Client: Which surface of the target does this minibinder cover?

Consultant: The target is a HotDog ACOT-type domain-containing protein. The binder's first strand pairs with the edge of the target's sheet, while its first helix covers a largely nonpolar face of that sheet and an adjoining loop. Nothing here is measured: structures and outcomes alike are computed predictions.

Client: The target's sequence is: MDFREPIMVGELVIMKASVNWVGRTSMEVGVRVESENILTGVRRHTNSCYTTFVALDASGTPTEVPALVCQTAEERRRNGAGAERRRLRLAERDAERMRQRQ

The starting binder is: MPKQRIIVDIIVQKSPEYQRAAIEAVLELIGPDVEPTYGEKLEIISPRTRRLTFEAEGENVKRTIRILIRN

Computed backbone of the complex, before any changes:
């Protein structure tokens, strides 16, 4: 846990949310959090968070998501990083399941 | 009683699934005690960017963001 640059009262909070990676019905959303000193205009990167969501239809059933279209090198980089995070998460889940079967 | 403004850019391709996921991720970070102040729908900023704006008392925003940073 890292508290390197806390957000101060009176500062502008800026969040930028985008989809880094998608599977068949799931998506990884990345949210970058910055703060800006309103008087100076200086922006600081506060933190980044990654969350996985499953797309649901109106009945609450998982539904397929459209393919992710990366238009920039940065989007491609975030897509690769997101895919790697998913791989590691699934590998850890599989290892835990093996331990629990014993 | 200073207000804290939160500007949220939803930067996703045109898809209800992508927009909903991005909005829900932001709402999880902001928490339930902060409500949008400017409009109830996304403002169009550019072809791939929509914006939400929130205002809340600074203590509530700071507490919410600190909790998520710890996770």
């Amino acid at each position: 846990m890292d508290f390197r640059e806390p957000i101060m009262v009176g500062e502008l909070v800026i969040m930028k949310a985008s989809v880094n990676w998608v599977g068949r019905t799931s998506m990884e959303v990345g949210v970058r959090v910055e703060s800006e000193n309103i008087l100076t205009g200086v922006r600081r990167h506060t933190n980044s968070c990654y969350t996985t969501f499953v797309a649901l239809d109106a009945s609450g059933t998982p539904t397929e998501v459209p393919a992710l279209v990366c238009q920039t090198a940065e989007e491609r980089r975030r897509n690769g990083a997101g895919a790697e995070r998913r791989r590691l998460r699934l590998a850890e889940r599989d290892a835990e399941r093996m331990r629990q079967r014993q | 009683m200073p207000k804290q403004r939160i500007i949220v850019d939803i930067i996703v391709q045109k898809s209800p699934e992508y927009q909903r996921a991005a909005i829900e991720a932001v709402l999880e970070l902001i928490g339930p005690d902060v409500e949008p102040t400017y409009g109830e729908k996304l403002e169009i900023i550019s072809p791939r960017t929509r914006r939400l704006t929130f205002e809340a008392e600074g203590e509530n925003v700071k507490r919410t963001i600190r909790i998520l940073i710890r996770n």

Call the best design so far the template. Does a variant with the substitutions I11D, E17L and R48K show enhanced affinity over it?

Consultant: Binder Ile11 touches target Lys16, Glu17 touches target Ala55 and Val65, and Arg48 engages target Val69, Gln71 and Glu75. No, predicted affinity is greatly diminished. Asp11 keeps only its backbone bond, Leu17 only Ala55, and Lys48 only the Glu75 salt bridge. These losses may add up, though their shares are unknown.

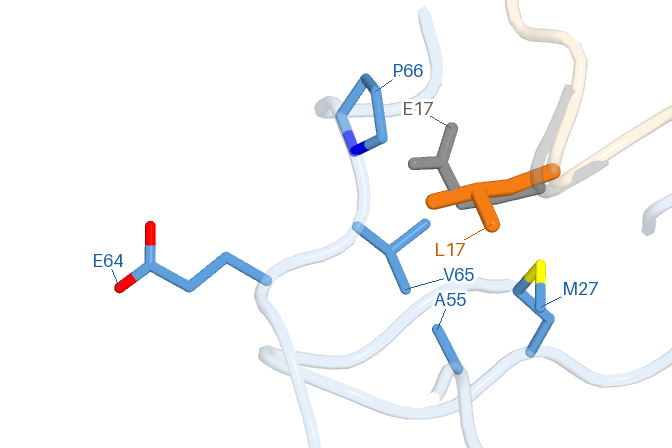
E17L, with the old side chain gray, the new one orange, and target residues including Ala55 and Val65 blue. Each close-up shows one of several predicted models, with close polar atoms joined by dashes; some don't hold up in repeat predictions, and the text doesn't count them.

Client: Do A21I and I65A undermine what the template does well?

Consultant: The binder's helical Ala21 rests against target Met27 and Phe53, and Ile65, on its fourth strand, against target Val13 and Met15. Yes, they are predicted to undermine it badly. No reliable binding arrangement emerges. Isoleucine may crowd the helix contact while alanine removes nonpolar packing.

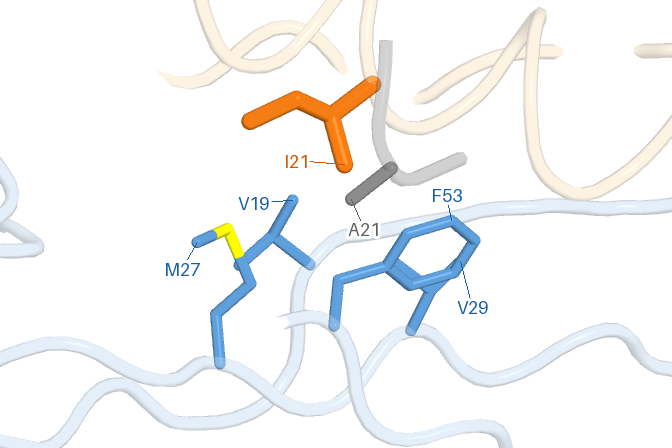
A21I beside target Met27, Val29 and Phe53.

Client: How would I6D, A22L and I65L change the interaction?

Consultant: Binder Ile6 and Ile65 both cover target Val13 and Met15, while Ala22 grazes target Ala17 and Val29. The modelled interaction weakens sharply, and the binder's placement becomes uncertain. Burying aspartate's charge or squeezing leucine under the helix could each contribute.

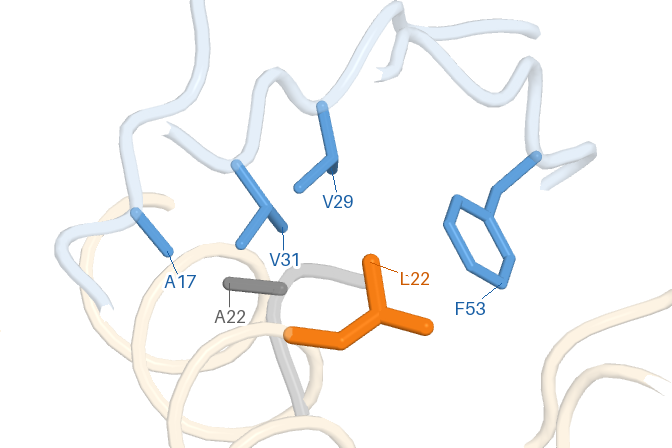
A22L with target Ala17, Val29 and Val31.

Client: Do E24L and I69K reduce the binder's hold?

Consultant: Binder Glu24, in the helix, lies against target Phe53, and fourth-strand Ile69 against target Asn47. Yes, the predicted hold is reduced. Leu24 still meets Phe53, but Lys69 finds no lasting partner, and contacts along the first strand rearrange. Losing isoleucine's packing may contribute.

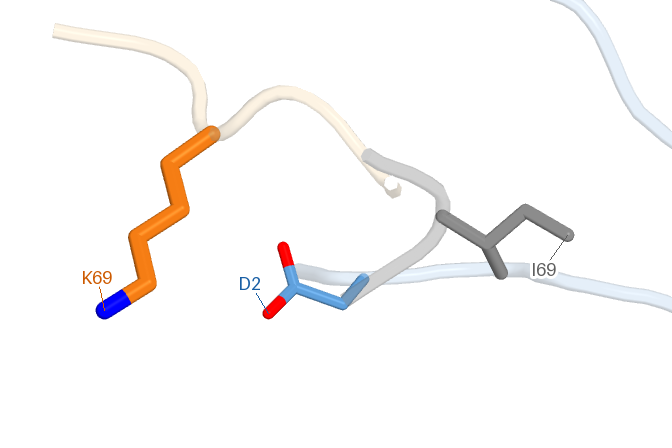
I69K near target Asp2, with the old binder overlaid on the new pose.

Client: Does the variant with I11R and Y18E outperform the template?

Consultant: Binder Ile11 meets target Lys16 and Ala17. Helical Tyr18 nestles among target Val19, Val22, Pro66 and Leu68, hydrogen-bonding to the loop's backbone. No, it is predicted to underperform severely, with no dependable placement. Glutamate probably cannot fill the aromatic ring's nonpolar pocket, though Arg11 may also hurt.

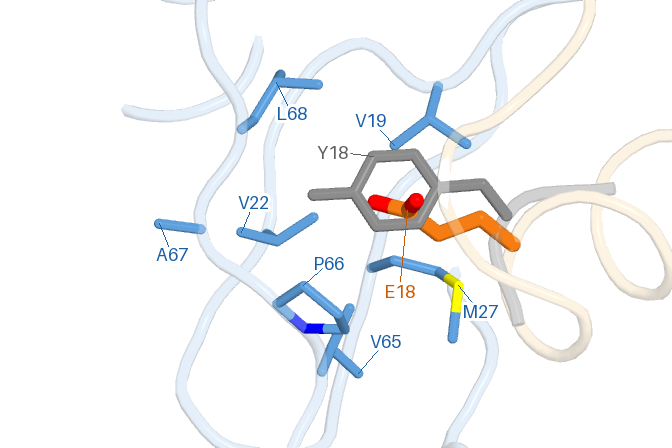
Y18E among target Val19, Val22, Pro66 and Leu68.

Client: Do E35T and E59D make a better or a worse binder?

Consultant: Both glutamates sit in binder loops, without sustained target contact. The prediction is a better binder, so this becomes the template. Neither new residue engages the target, and some contacts elsewhere disappear, so the contacts don't explain the gain.

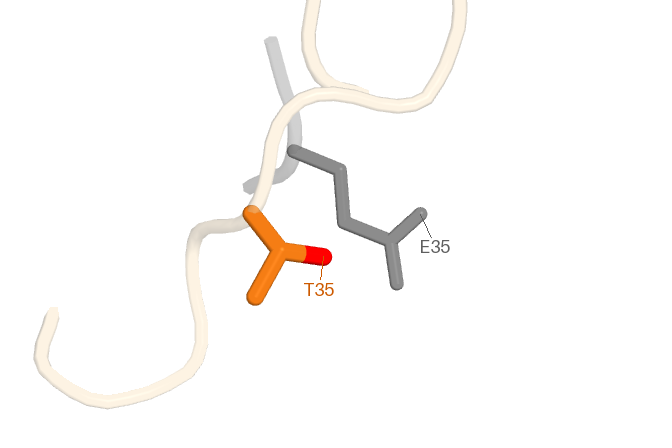
E35T, with the old binder overlaid on the new pose and no target residue close enough to draw.

Client: Do I6V and L29Y enhance affinity?

Consultant: Binder Ile6 covers target Val13 and Met15, and helical Leu29 meets target Val31 and Cys49. No, computed affinity is diminished. Val6 loses Met15, while Tyr29 turns instead to target Met15, Val33 and Asn47, hydrogen-bonding to the last. The new contacts apparently don't repay the lost nonpolar fit.

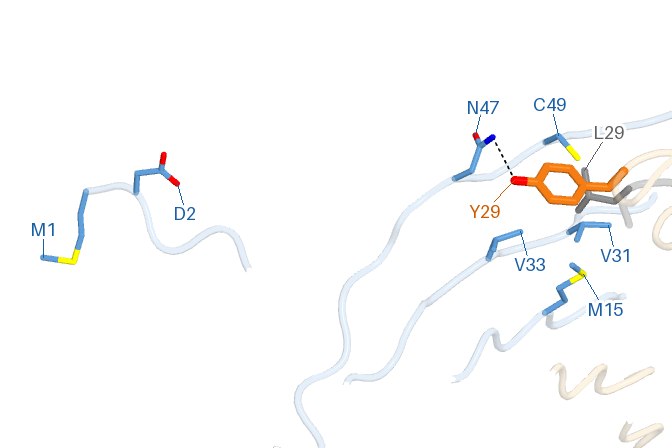
L29Y with target Met15, Val31, Val33, Asn47 and Cys49.

Client: Do K14D, E17L and R63V undermine the template?

Consultant: The binder's loop Lys14 and fourth-strand Arg63 have no lasting target partners, while helical Glu17 touches target Met27, Ala55 and Val65. No, they are predicted to build on it, and all three carry forward. Leu17 meets target Ala55 and Thr63, binder Tyr18 gains target Val65, and binder Arg70 forms a salt bridge with target Glu75. Leucine may suit this patch, but it also appears in the much weaker first variant, so it can't be credited alone.

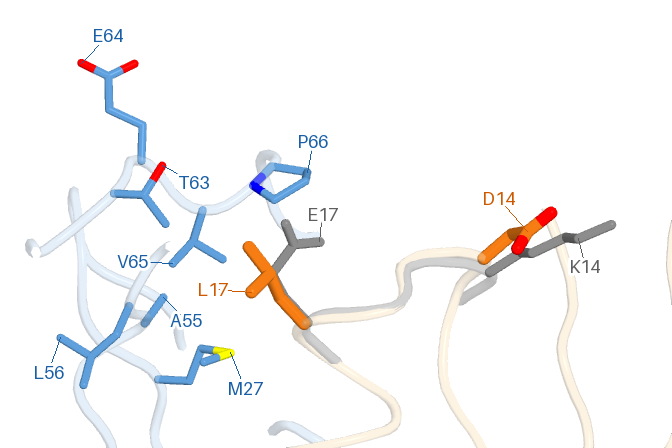
E17L and K14D with target Ala55, Thr63 and Val65.

Client: How would K3Q, Q13E and A21E change the interaction?

Consultant: Binder Lys3 has no regular partner, Gln13 hydrogen-bonds to the backbone of target Ala67 and Val69, and Ala21 faces target Met27 and Phe53. They are expected to weaken it greatly, leaving the complex ill defined. Glutamate lacks glutamine's hydrogen-bond donor, and a charge probably sits poorly against Phe53.

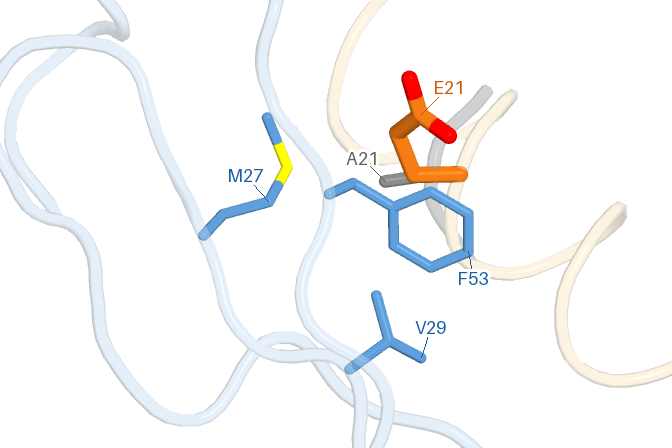
A21E beside target Met27, Val29 and Phe53.

Client: Do P2Y, A21R and R70V loosen the hold?

Consultant: Binder Pro2 lies in a loop off the interface, Ala21 meets target Met27 and Phe53, and Arg70 pairs with target Glu75. Yes, the modelled hold is reduced. Tyr2 stays unengaged, Arg21 keeps both neighbours and bonds to target Val54's backbone, and Val70 loses the salt bridge. That loss or arginine's bulk could be the cost.

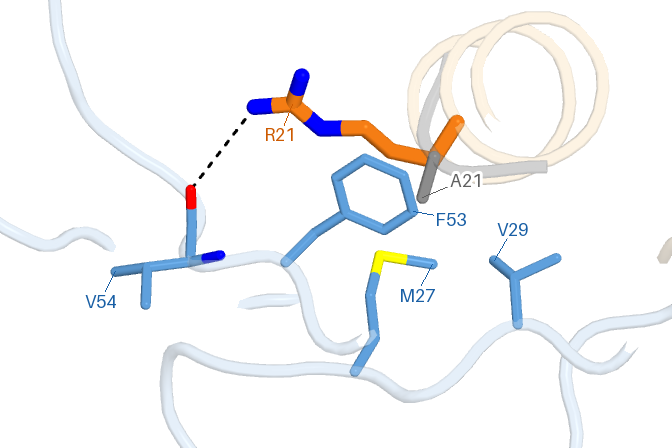
A21R with target Met27, Phe53 and Val54.

Client: Does the I10E and I30W variant outperform the template?

Consultant: Binder Ile10, on the first strand, brushes target Ala17, and helical Ile30 rests on target Met15. No, its predicted performance is far lower. Glu10 gains a salt bridge to target Arg78 and Trp30 keeps Met15, but the binder shifts, and its Asp9 loses backbone bonds to target Met15 and Ala17. Disrupted strand pairing likely outweighs the gains.

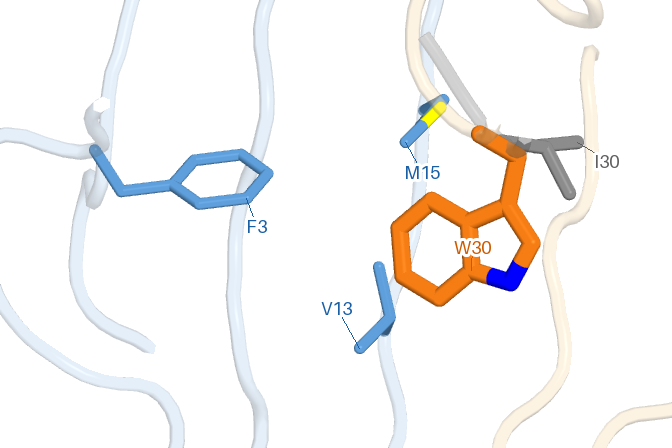
I30W near target Phe3, Val13 and Met15.

Client: Do V12A and L17V make a better or a worse binder?

Consultant: Binder Val12 only skims target Val19, and Leu17 touches target Ala55 and Thr63. Neither: predicted binding stays comparable, and the template stands. Ala12 has no lasting contact, while Val17 finds target Met27 and Val65, perhaps an even exchange.

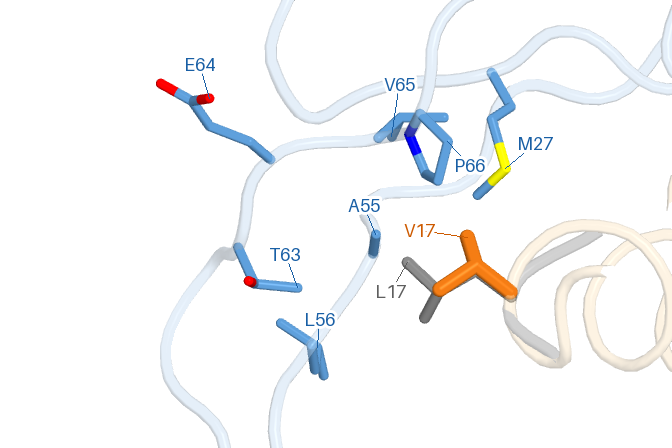
L17V among target Met27, Ala55, Thr63 and Val65.

Client: Do P2M and I7N enhance affinity?

Consultant: Binder Pro2 is unengaged, while Ile7 touches target Leu12 and makes backbone bonds with target Val13 and Met15. No, computed affinity is comparable, so the template stays. Met2 remains free, and Asn7 loses Leu12 but keeps those bonds, suggesting that the backbone matters most here.

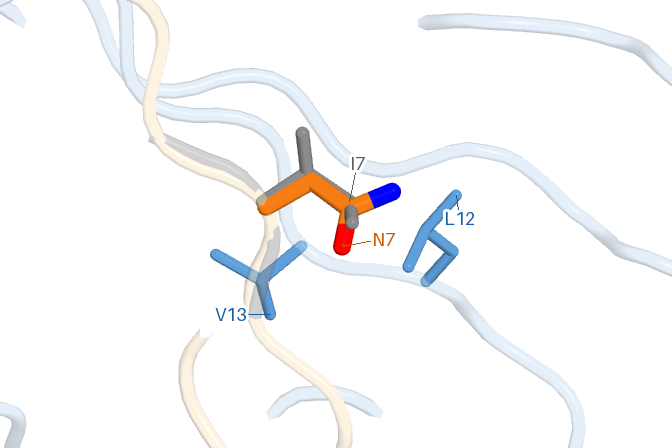
I7N beside target Leu12 and Val13.

Client: Do Q13E and A22E undermine the template?

Consultant: Binder Gln13 bonds to the target loop and lies against its Leu68, while Ala22 grazes target Val29. Yes, the prediction has them undermining it severely, with no trustworthy arrangement. Losing a hydrogen-bond donor and burying a charge are both plausible causes.

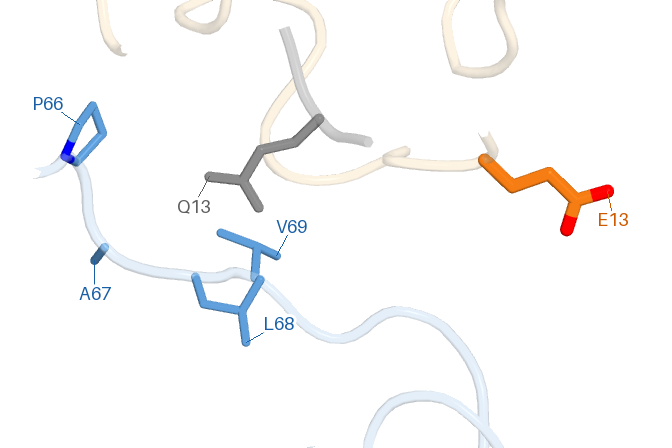
Q13E near target Ala67, Leu68 and Val69, with the variant overlaid on the earlier design's pose.

Client: How would D9I, A22M and V26I change the interaction?

Consultant: Binder Asp9 pairs through its backbone with target Met15 and Ala17, while helical Ala22 and Val26 only brush the sheet. The modelled interaction is much weaker. Ile9 keeps its bonds, and Met22 and Ile26 press more fully on the sheet, but binder Ile11 loses its backbone bond to target Ala17. The added bulk may pry the strands apart.

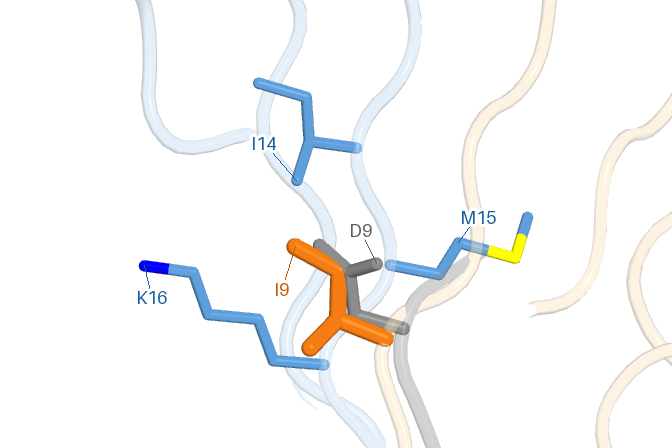
D9I with target Ile14, Met15 and Lys16.

Client: Do V8L and A22V reduce the hold?

Consultant: Binder Val8, on the first strand, rests on target Met15, and Ala22 skims target Val29. Yes, the predicted hold drops greatly. Leu8 keeps Met15, and Val22 meets target Ala17, Ser18 and Val29. No lost contact explains this, although crowding is plausible, since every variant enlarging Ala22 fares badly.

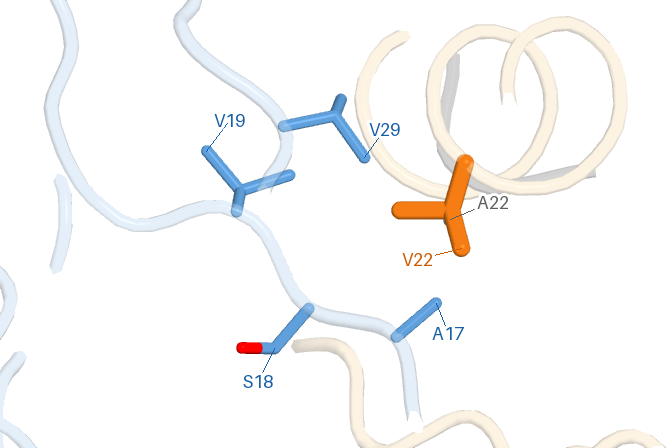
A22V with target Ala17, Ser18 and Val29.

Client: Which design comes out best overall?

Consultant: The template carrying K14D, E17L, E35T, E59D and R63V. It is predicted to bind far better than the start, with a confidently modelled interface.

Its sequence is: MPKQRIIVDIIVQDSPLYQRAAIEAVLELIGPDVTPTYGEKLEIISPRTRRLTFEAEGDNVKVTIRILIRN

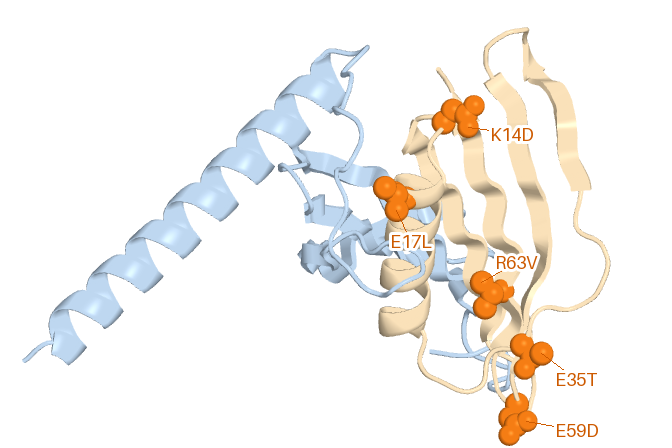
The whole final complex, with the target pale blue, the binder pale orange, and side chains that differ from the start as orange spheres.

Client: What does this target want from a binder?

Consultant: The predictions favor an undisturbed strand, with the backbones of binder Arg5, Ile7, Asp9 and Ile11 paired to target Val13, Met15 and Ala17. They favor aliphatic side chains at binder positions 6, 8, 29 and 30 against the sheet, and hydrogen-bond donors for the target loop: Gln13 and the aromatic Tyr18. Leucine or valine serves at position 17, Arg70 supplies a positive partner for target Glu75, and positions 7 and 12 tolerate some change.

They also favor keeping binder Ala21 and Ala22 small, although those substitutions always come with others. What they disfavor is bulk or charge beneath the helix, acidic replacements for Gln13 or Tyr18, and extra contacts gained at the expense of strand pairing.